The starting design is a 92-residue helical minibinder modelled against the flagellar protein FliJ from Salinibacter.

Target sequence: MPGKKFRFSLQKVLELRQHETEKARQALADAERALEQKEDALEQAEGHLAECRRRVDEARRQDPARIQQADAFRQEARQTVEETRNAVEACRERVEQARAELRERRRAEEALEELRSQERDQHDREQKKASEAFFDEQATLRHDRTDEALSLL

Starting binder sequence: SDKRALTSLVIQLHEATEAQVPDIVRRLSDTLRSTMSREDNADVRDAMRATFDAARAVQAGDTPFQEAVRRLDDAIVRAIVALRRQQRAEEQ

Here is the predicted structure of the unmutated complex.
Amino acid sequence: MPGKKFRFSLQKVLELRQHETEKARQALADAERALEQKEDALEQAEGHLAECRRRVDEARRQDPARIQQADAFRQEARQTVEETRNAVEACRERVEQARAELRERRRAEEALEELRSQERDQHDREQKKASEAFFDEQATLRHDRTDEALSLL
Amino acid sequence: SDKRALTSLVIQLHEATEAQVPDIVRRLSDTLRSTMSREDNADVRDAMRATFDAARAVQAGDTPFQEAVRRLDDAIVRAIVALRRQQRAEEQ
Repeated sequence: MPGKKFRFSLQKVLELRQHETEKARQALADAERALEQKEDALEQAEGHLAECRRRVDEARRQDPARIQQADAFRQEARQTVEETRNAVEACRERVEQARAELRERRRAEEALEELRSQERDQHDREQKKASEAFFDEQATLRHDRTDEALSLL
Repeated sequence: SDKRALTSLVIQLHEATEAQVPDIVRRLSDTLRSTMSREDNADVRDAMRATFDAARAVQAGDTPFQEAVRRLDDAIVRAIVALRRQQRAEEQ
């Protein structure tokens, strides 16, 4: 009689949304790792460009025959920095997209979790009422048996 | 009640094949039309309007089907939450 177990009416939908949230969380983590790798690549490219600039300056002071080659390397290094900056920005855009997706998935999951909480509260109130009615009935039945036993003689 | 009807439709939509969705959306639209005409709570009315718009998006086919159905599911859940919040407020 007492103790009906709580069952959430939309449990399967909640589980699907939880799975979707976990997928979105992993996608954000992957995008953040990709961004970090590209930021490291940019730092390396900027350091290489700085070295190429130093070599042009050295050639101007000490060895004019090397100026054309040093400047060609500097221009290649500058192109690499520009390409890597563009890749960093693309990764930042992907991170923002993944964050927006995670927020949307969490909002959907949170709505279902709120509904589950509301249904659990209603279930608990109904079980409390049923338990009180059950014990009140049991007390009445014992009282009736006691009166019946006392009246037998 | 409106909440029980919407809950049943979410369950049906979650389990539906693509061929079954149009009938579910039609029944949802009928339920929303009758409910929205008598609803004066702004949060509930807004949630039901969003659900009606999401149902039309599924029918229009301009959004990929799975995405449109997911948005409809989410809108229905928000409408159920809004109805439950109104019920609790009126009980006080």

Binder helix 1 sets Thr7, Val10 and Ile11 against target Leu10, and His14 against target Val13 and Leu16. On binder helix 4, Val77, Ile80 and Val81 cover target Ala111, Leu112, Glu114 and Leu115. Charged residues flank this patch: binder Asp73 and Asp74 pair with target Arg17, Arg70 with target Glu104, and Arg85 with target Glu114, while Arg78 and Arg84 rest on target Arg107 and Gln118, respectively. Every structure and effect on binding described here comes from computation, not experiment.

## Step 1: Lysine at 78

Against the target, the variant with lysine in place of Arg78 is predicted to perform worse than the parent, the best design so far. Arg78 lies along target Arg107, whereas the lysine variant cannot be placed reliably, so its contacts offer no explanation. Arginine stays.

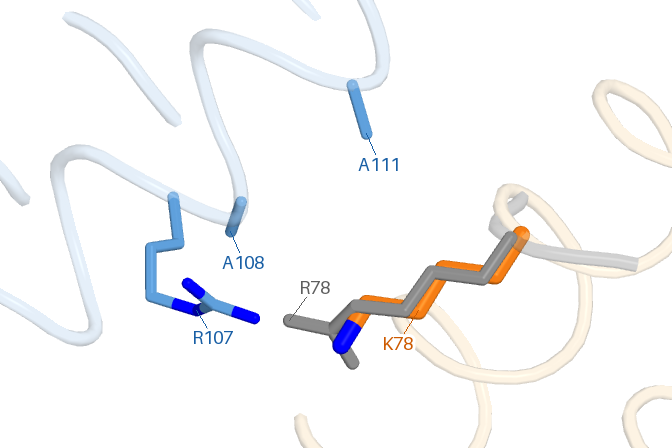
Lysine (orange) in place of binder Arg78 (gray), with target Arg107, Ala108 and Ala111 (blue). These views use one predicted model apiece and draw its polar contacts as dashes; a bond that most other predictions lack is treated as absent in the text.

## Step 2: Glutamine at 70

With glutamine in place of Arg70, the binder is expected to hold the target more loosely. Arg70 forms a salt bridge with target Glu104 and leans on target Arg105 despite their shared charge. Neutral glutamine cannot make that bridge, a plausible cause, though the variant's pose is uncertain.

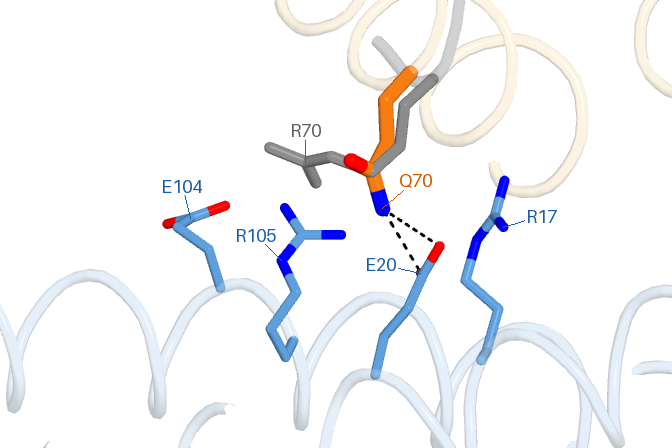
Glutamine in place of binder Arg70, with target Arg17, Glu20, Glu104 and Arg105.

## Step 3: Glutamate at 70

Introduced into this binder, glutamate in place of Arg70 greatly impairs predicted binding. No dependable pose emerges, but reversing the charge would turn attraction to target Glu104 into repulsion, which may be why it costs more than glutamine.

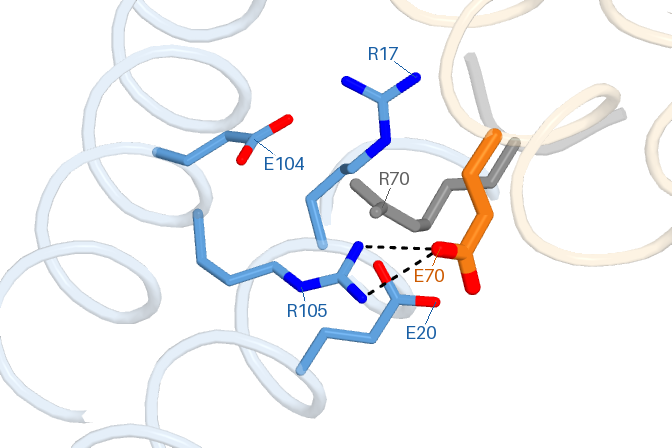
Glutamate in place of binder Arg70, with target Arg17, Glu20, Glu104 and Arg105.

## Step 4: Histidine at 70

Modelled binding is impaired with histidine in place of Arg70. The new contacts are again unresolved. Histidine is shorter than arginine and mostly uncharged, so it is probably a poor partner for target Glu104. The starting design remains the parent.

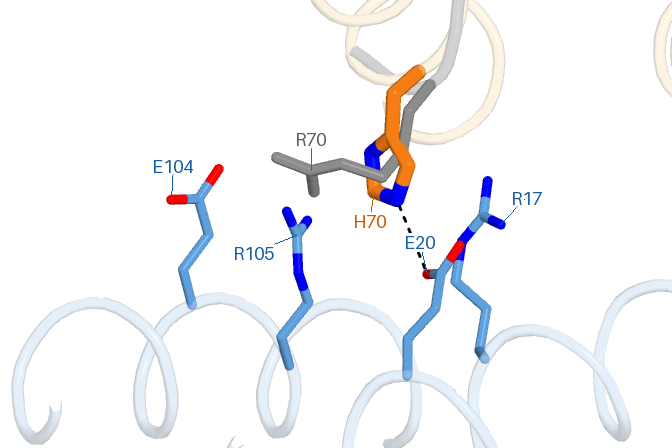
Histidine in place of binder Arg70, with target Arg17, Glu20, Glu104 and Arg105.

## Step 5: Leucine at 10

With leucine in place of Val10, the target is predicted to be engaged less well than by the parent. Either side chain reaches from helix 1 to the target's own Leu10, and a distant new salt bridge between binder Glu91 and target Arg125 does not rescue the variant. The contacts leave the loss unexplained, though compact valine may simply fit better. It is retained.

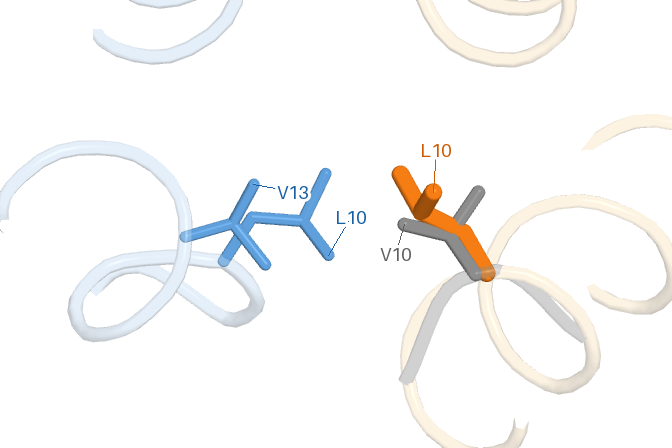
Leucine in place of binder Val10, with target Leu10 and Val13.

## Step 6: Phenylalanine at 9

The variant with phenylalanine in place of Leu9 is computed to perform better than the parent. Neither residue keeps a steady contact with the target, so the benefit is presumably indirect. The larger ring might adjust how helix 1 sits within the binder and presents its neighbours. This variant becomes the parent.

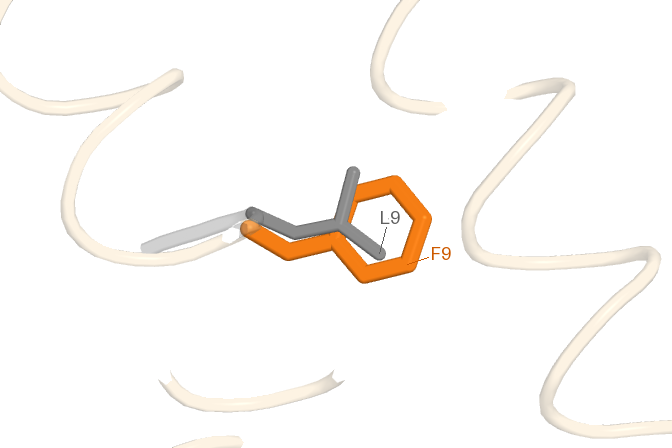
Phenylalanine in place of binder Leu9, with no target residue close enough to draw.

## Step 7: Leucine at 85

Once it carries leucine in place of Arg85, the binder is predicted to bind more loosely. The salt bridge from helix 4 to target Glu114 disappears, and leucine only grazes that residue and target Gln118. Binder Val81 also loses target Leu115, and binder Arg84 trades the parent's bridge to target Glu119 for a hydrogen bond to the Gln118 backbone, close to the like charge of target Arg125. Arg85 probably helps seat this stretch, and it is kept.

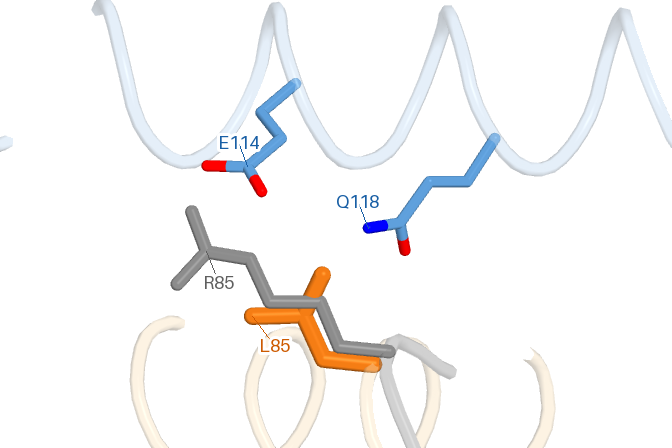
Leucine in place of binder Arg85, with target Glu114 and Gln118.

## Step 8: Isoleucine at 77

In this binder, isoleucine in place of Val77 has no clear effect on computed binding. Both branched side chains nestle against target Ala111 and Leu112, so the nonpolar patch seems to accept an extra carbon without rewarding it. Binder Val81 again loses target Leu115, and Arg84 again exchanges target Glu119 for the Gln118 backbone, suggesting that these shifts alone do not explain the previous loss. Valine stays.

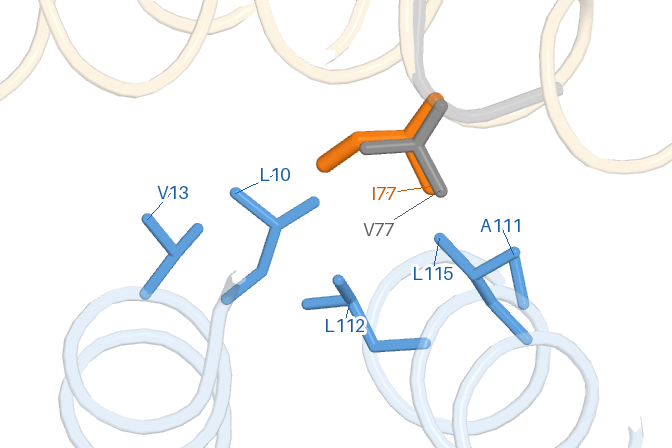
Isoleucine in place of binder Val77, with target Leu10, Val13, Ala111, Leu112 and Leu115.

## Step 9: Tyrosine at 84

Predicted binding is improved with tyrosine in place of Arg84. Arginine touches target Gln118 and pairs with target Glu119. Tyrosine gives up the charge pair but lies across both residues and target Leu115, its broad ring apparently extending the nonpolar patch. Further along helix 4, binder Gln87 and Arg88 gain hydrogen bonds to target Gln122 and Gln118, respectively. Tyr84 joins Phe9 in the parent.

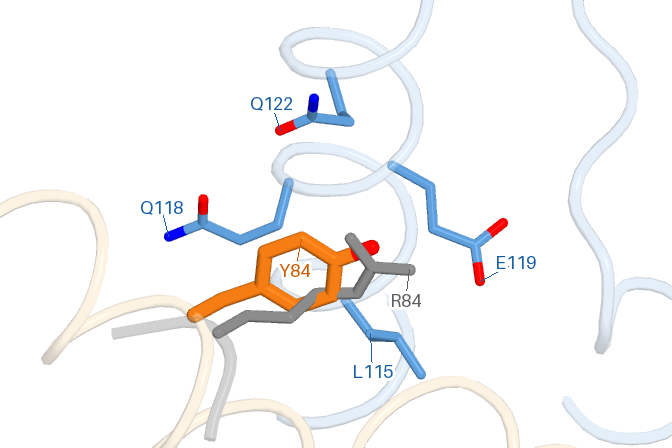
Tyrosine in place of binder Arg84, with target Leu115, Gln118, Glu119 and Gln122.

## Step 10: Isoleucine at 55

With isoleucine in place of Ala55, the modelled target is engaged about as well as by the parent. This helix 3 position makes no lasting target contact with either side chain, so the added hydrophobic bulk likely has nothing on FliJ to cover. The substitution is not carried forward.

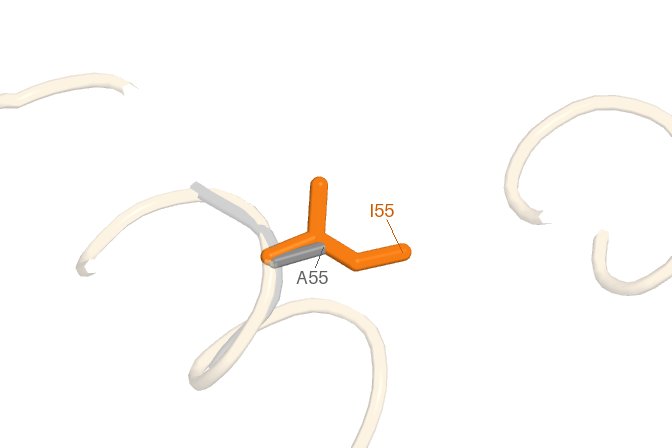
Isoleucine in place of binder Ala55, with no target residue near enough to show.

## Step 11: Aspartate at 41

The variant with aspartate in place of Asn41 is expected to perform on par with the parent. The substitution adds a negative charge to a binder loop while keeping nearly the same shape, and neither residue consistently meets the target. The parent is unchanged.

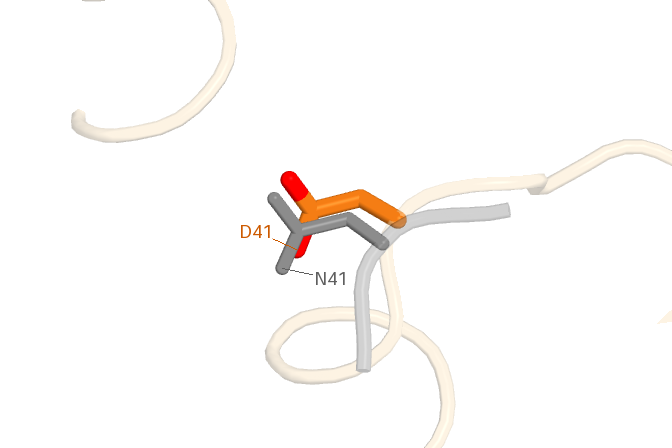
Aspartate in place of binder Asn41, with no target residue in drawing range.

## Step 12: Histidine at 84

Given histidine in place of Tyr84, the binder is computed to hold the target more loosely. The smaller ring keeps target Gln118 but loses Leu115 and Glu119. The hydrogen bonds gained with tyrosine go too, as does the bridge from binder Glu91 to target Arg125, and binder Asp74 comes near the like charge of target Glu104. An aromatic ring alone appears insufficient, and tyrosine stays.

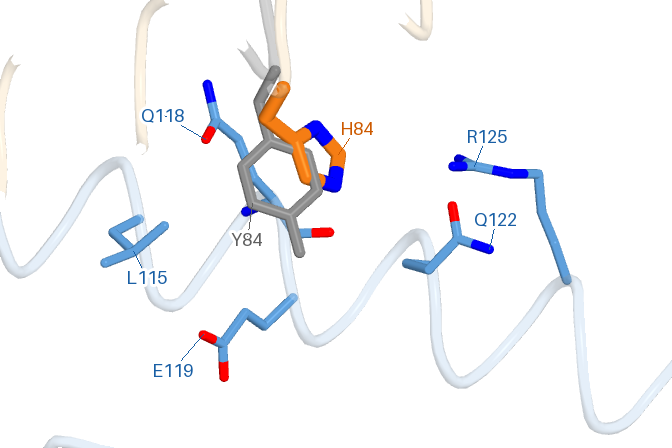
Histidine in place of binder Tyr84, with target Leu115, Gln118, Glu119, Gln122 and Arg125.

## Step 13: Glutamine at 84

Introducing glutamine in place of Tyr84 impairs modelled binding. Of tyrosine's target partners, only Gln118 remains. Binder Val10 picks up target Val13, but binder Arg70, Gln87 and Arg88 lose contacts with target Arg17, Gln122 and Arg125, respectively. Arginine, histidine and glutamine all miss target Leu115, which suggests that reaching it is part of tyrosine's advantage. The parent stands.

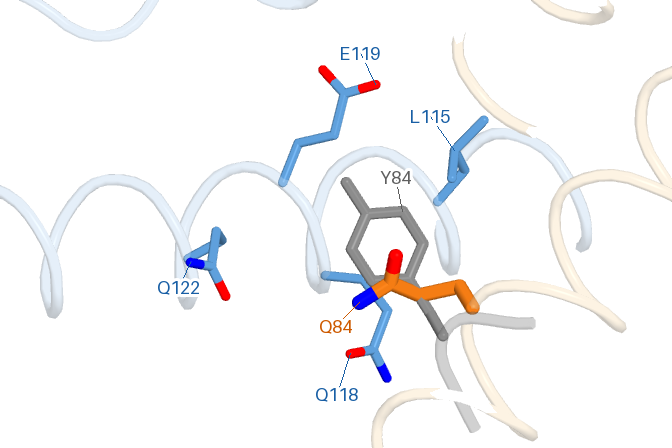
Glutamine in place of binder Tyr84, with target Leu115, Gln118, Glu119 and Gln122.

## Step 14: Lysine at 78 on the current parent

Predicted binding is preserved with lysine in place of Arg78. Lysine leaves target Arg107 and only brushes target Ala111, perhaps offsetting lost packing with reduced repulsion. The same substitution is unfavourable in the starting design, so the interface with Phe9 and Tyr84 may be more forgiving, although neither can be credited individually. Arginine is retained.

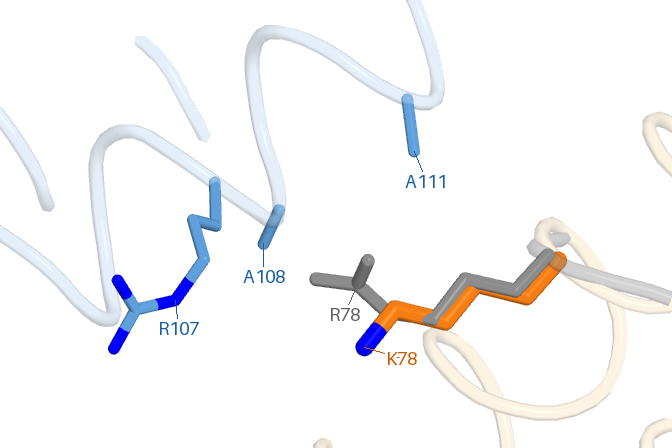
Lysine in place of binder Arg78, with target Arg107, Ala108 and Ala111.

## Step 15: Tyrosine at 78

With tyrosine in place of Arg78, the target is expected to be engaged about as well as by the parent. The ring removes the like-charge pairing with target Arg107 and spreads over Arg107, Ala108 and Ala111, while binder Arg88 loses its packing against target Arg125. Wider local contact brings no net gain, and the substitution is set aside.

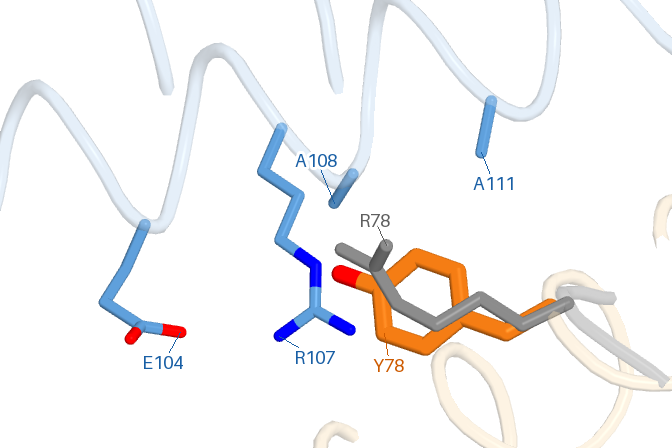
Tyrosine in place of binder Arg78, with target Glu104, Arg107, Ala108 and Ala111.

## Step 16: Histidine at 88

The variant with histidine in place of Arg88 is predicted to perform on par with the parent. Near the end of helix 4, arginine hydrogen-bonds to target Gln118 and Gln122 and lies against the positively charged target Arg125. Histidine keeps only the bond to Gln118, and relief from repulsion may balance what it loses. Arg88 stays.

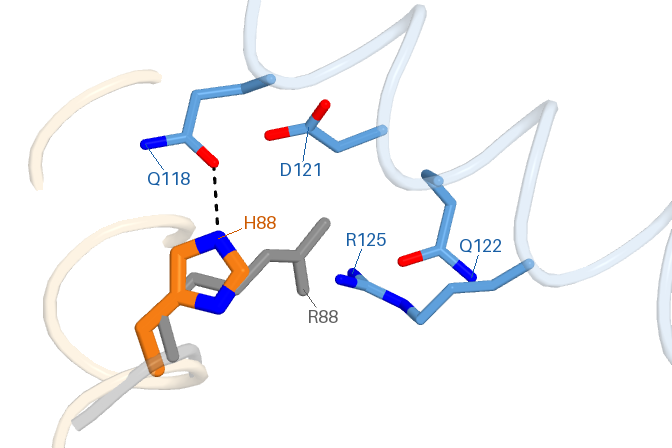
Histidine in place of binder Arg88, with target Gln118, Asp121, Gln122 and Arg125.

## Step 17: Methionine at 81

Once it has methionine in place of Val81, the binder is expected to bind more loosely. Methionine keeps valine's contacts with target Glu114 and Leu115 and extends to Gln118, while binder His14 gains target Lys12. However, binder Arg78 comes off target Arg107, and Arg85 loses its bridge to target Glu114. The longer side chain probably crowds its helix 4 neighbours, and valine is kept.

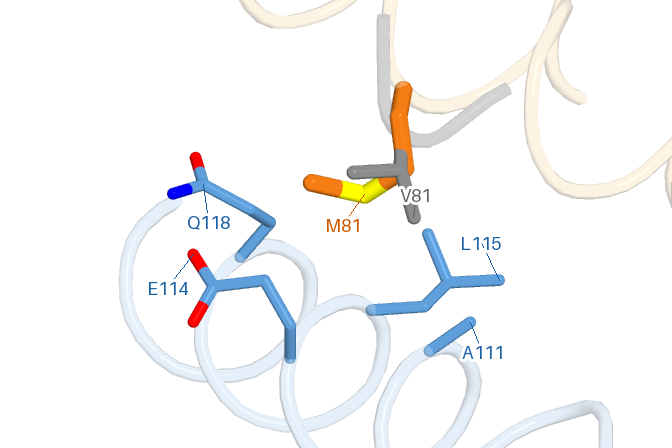
Methionine in place of binder Val81, with target Ala111, Glu114, Leu115 and Gln118.

## Step 18: Lysine at 88

In this binder, lysine in place of Arg88 has no appreciable effect on predicted binding. Lysine exchanges arginine's contacts with target Gln118, Gln122 and Arg125 for a salt bridge with target Asp121, while binder Glu91 loses its bridge to Arg125. These polar arrangements seem roughly equivalent, and the parent is retained.

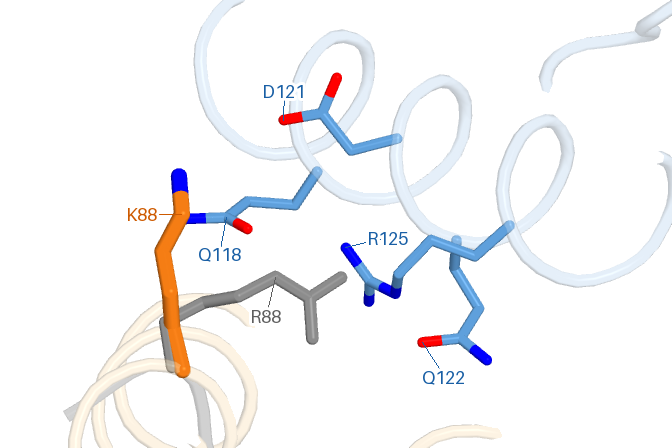
Lysine in place of binder Arg88, with target Gln118, Asp121, Gln122 and Arg125.

## The resulting design and what the target favours

The best design of the series has phenylalanine in place of Leu9 and tyrosine in place of Arg84. It is predicted to bind far better than the start, with a confidently modelled interface.

Final binder sequence: SDKRALTSFVIQLHEATEAQVPDIVRRLSDTLRSTMSREDNADVRDAMRATFDAARAVQAGDTPFQEAVRRLDDAIVRAIVALYRQQRAEEQ

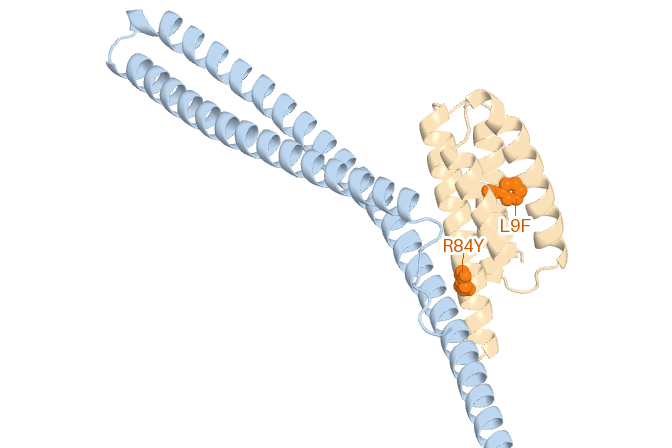
The whole final complex, with the target pale blue, the binder pale orange, and binder Phe9 and Tyr84 as orange spheres.

The predictions favour a compact nonpolar centre, with binder Val77, Ile80 and Val81 over target Ala111, Leu112 and Leu115, and binder Thr7, Val10 and Ile11 around target Leu10. At binder position 84 they prefer tyrosine's broad ring, spanning target Leu115, Gln118 and Glu119. At position 9 they prefer phenylalanine to leucine, for reasons the contacts do not reveal.

Around that centre, they favour binder Arg85 opposite target Glu114, and arginine at 70. The latter preference comes only from the starting design; in the final model, Arg70 rests on target Arg17 and Arg105 without the Glu104 bridge. Binder Asp73 and Asp74 still pair with target Arg17 but, like Thr7, Ile11 and Ile80, are untested. With Phe9 and Tyr84 present, binder positions 78 and 88 tolerate the alternatives tried.

In the binder, the predictions argue against longer side chains at 10 and 81, smaller polar ones at 84, leucine at 85, and neutral or especially acidic replacements at 70.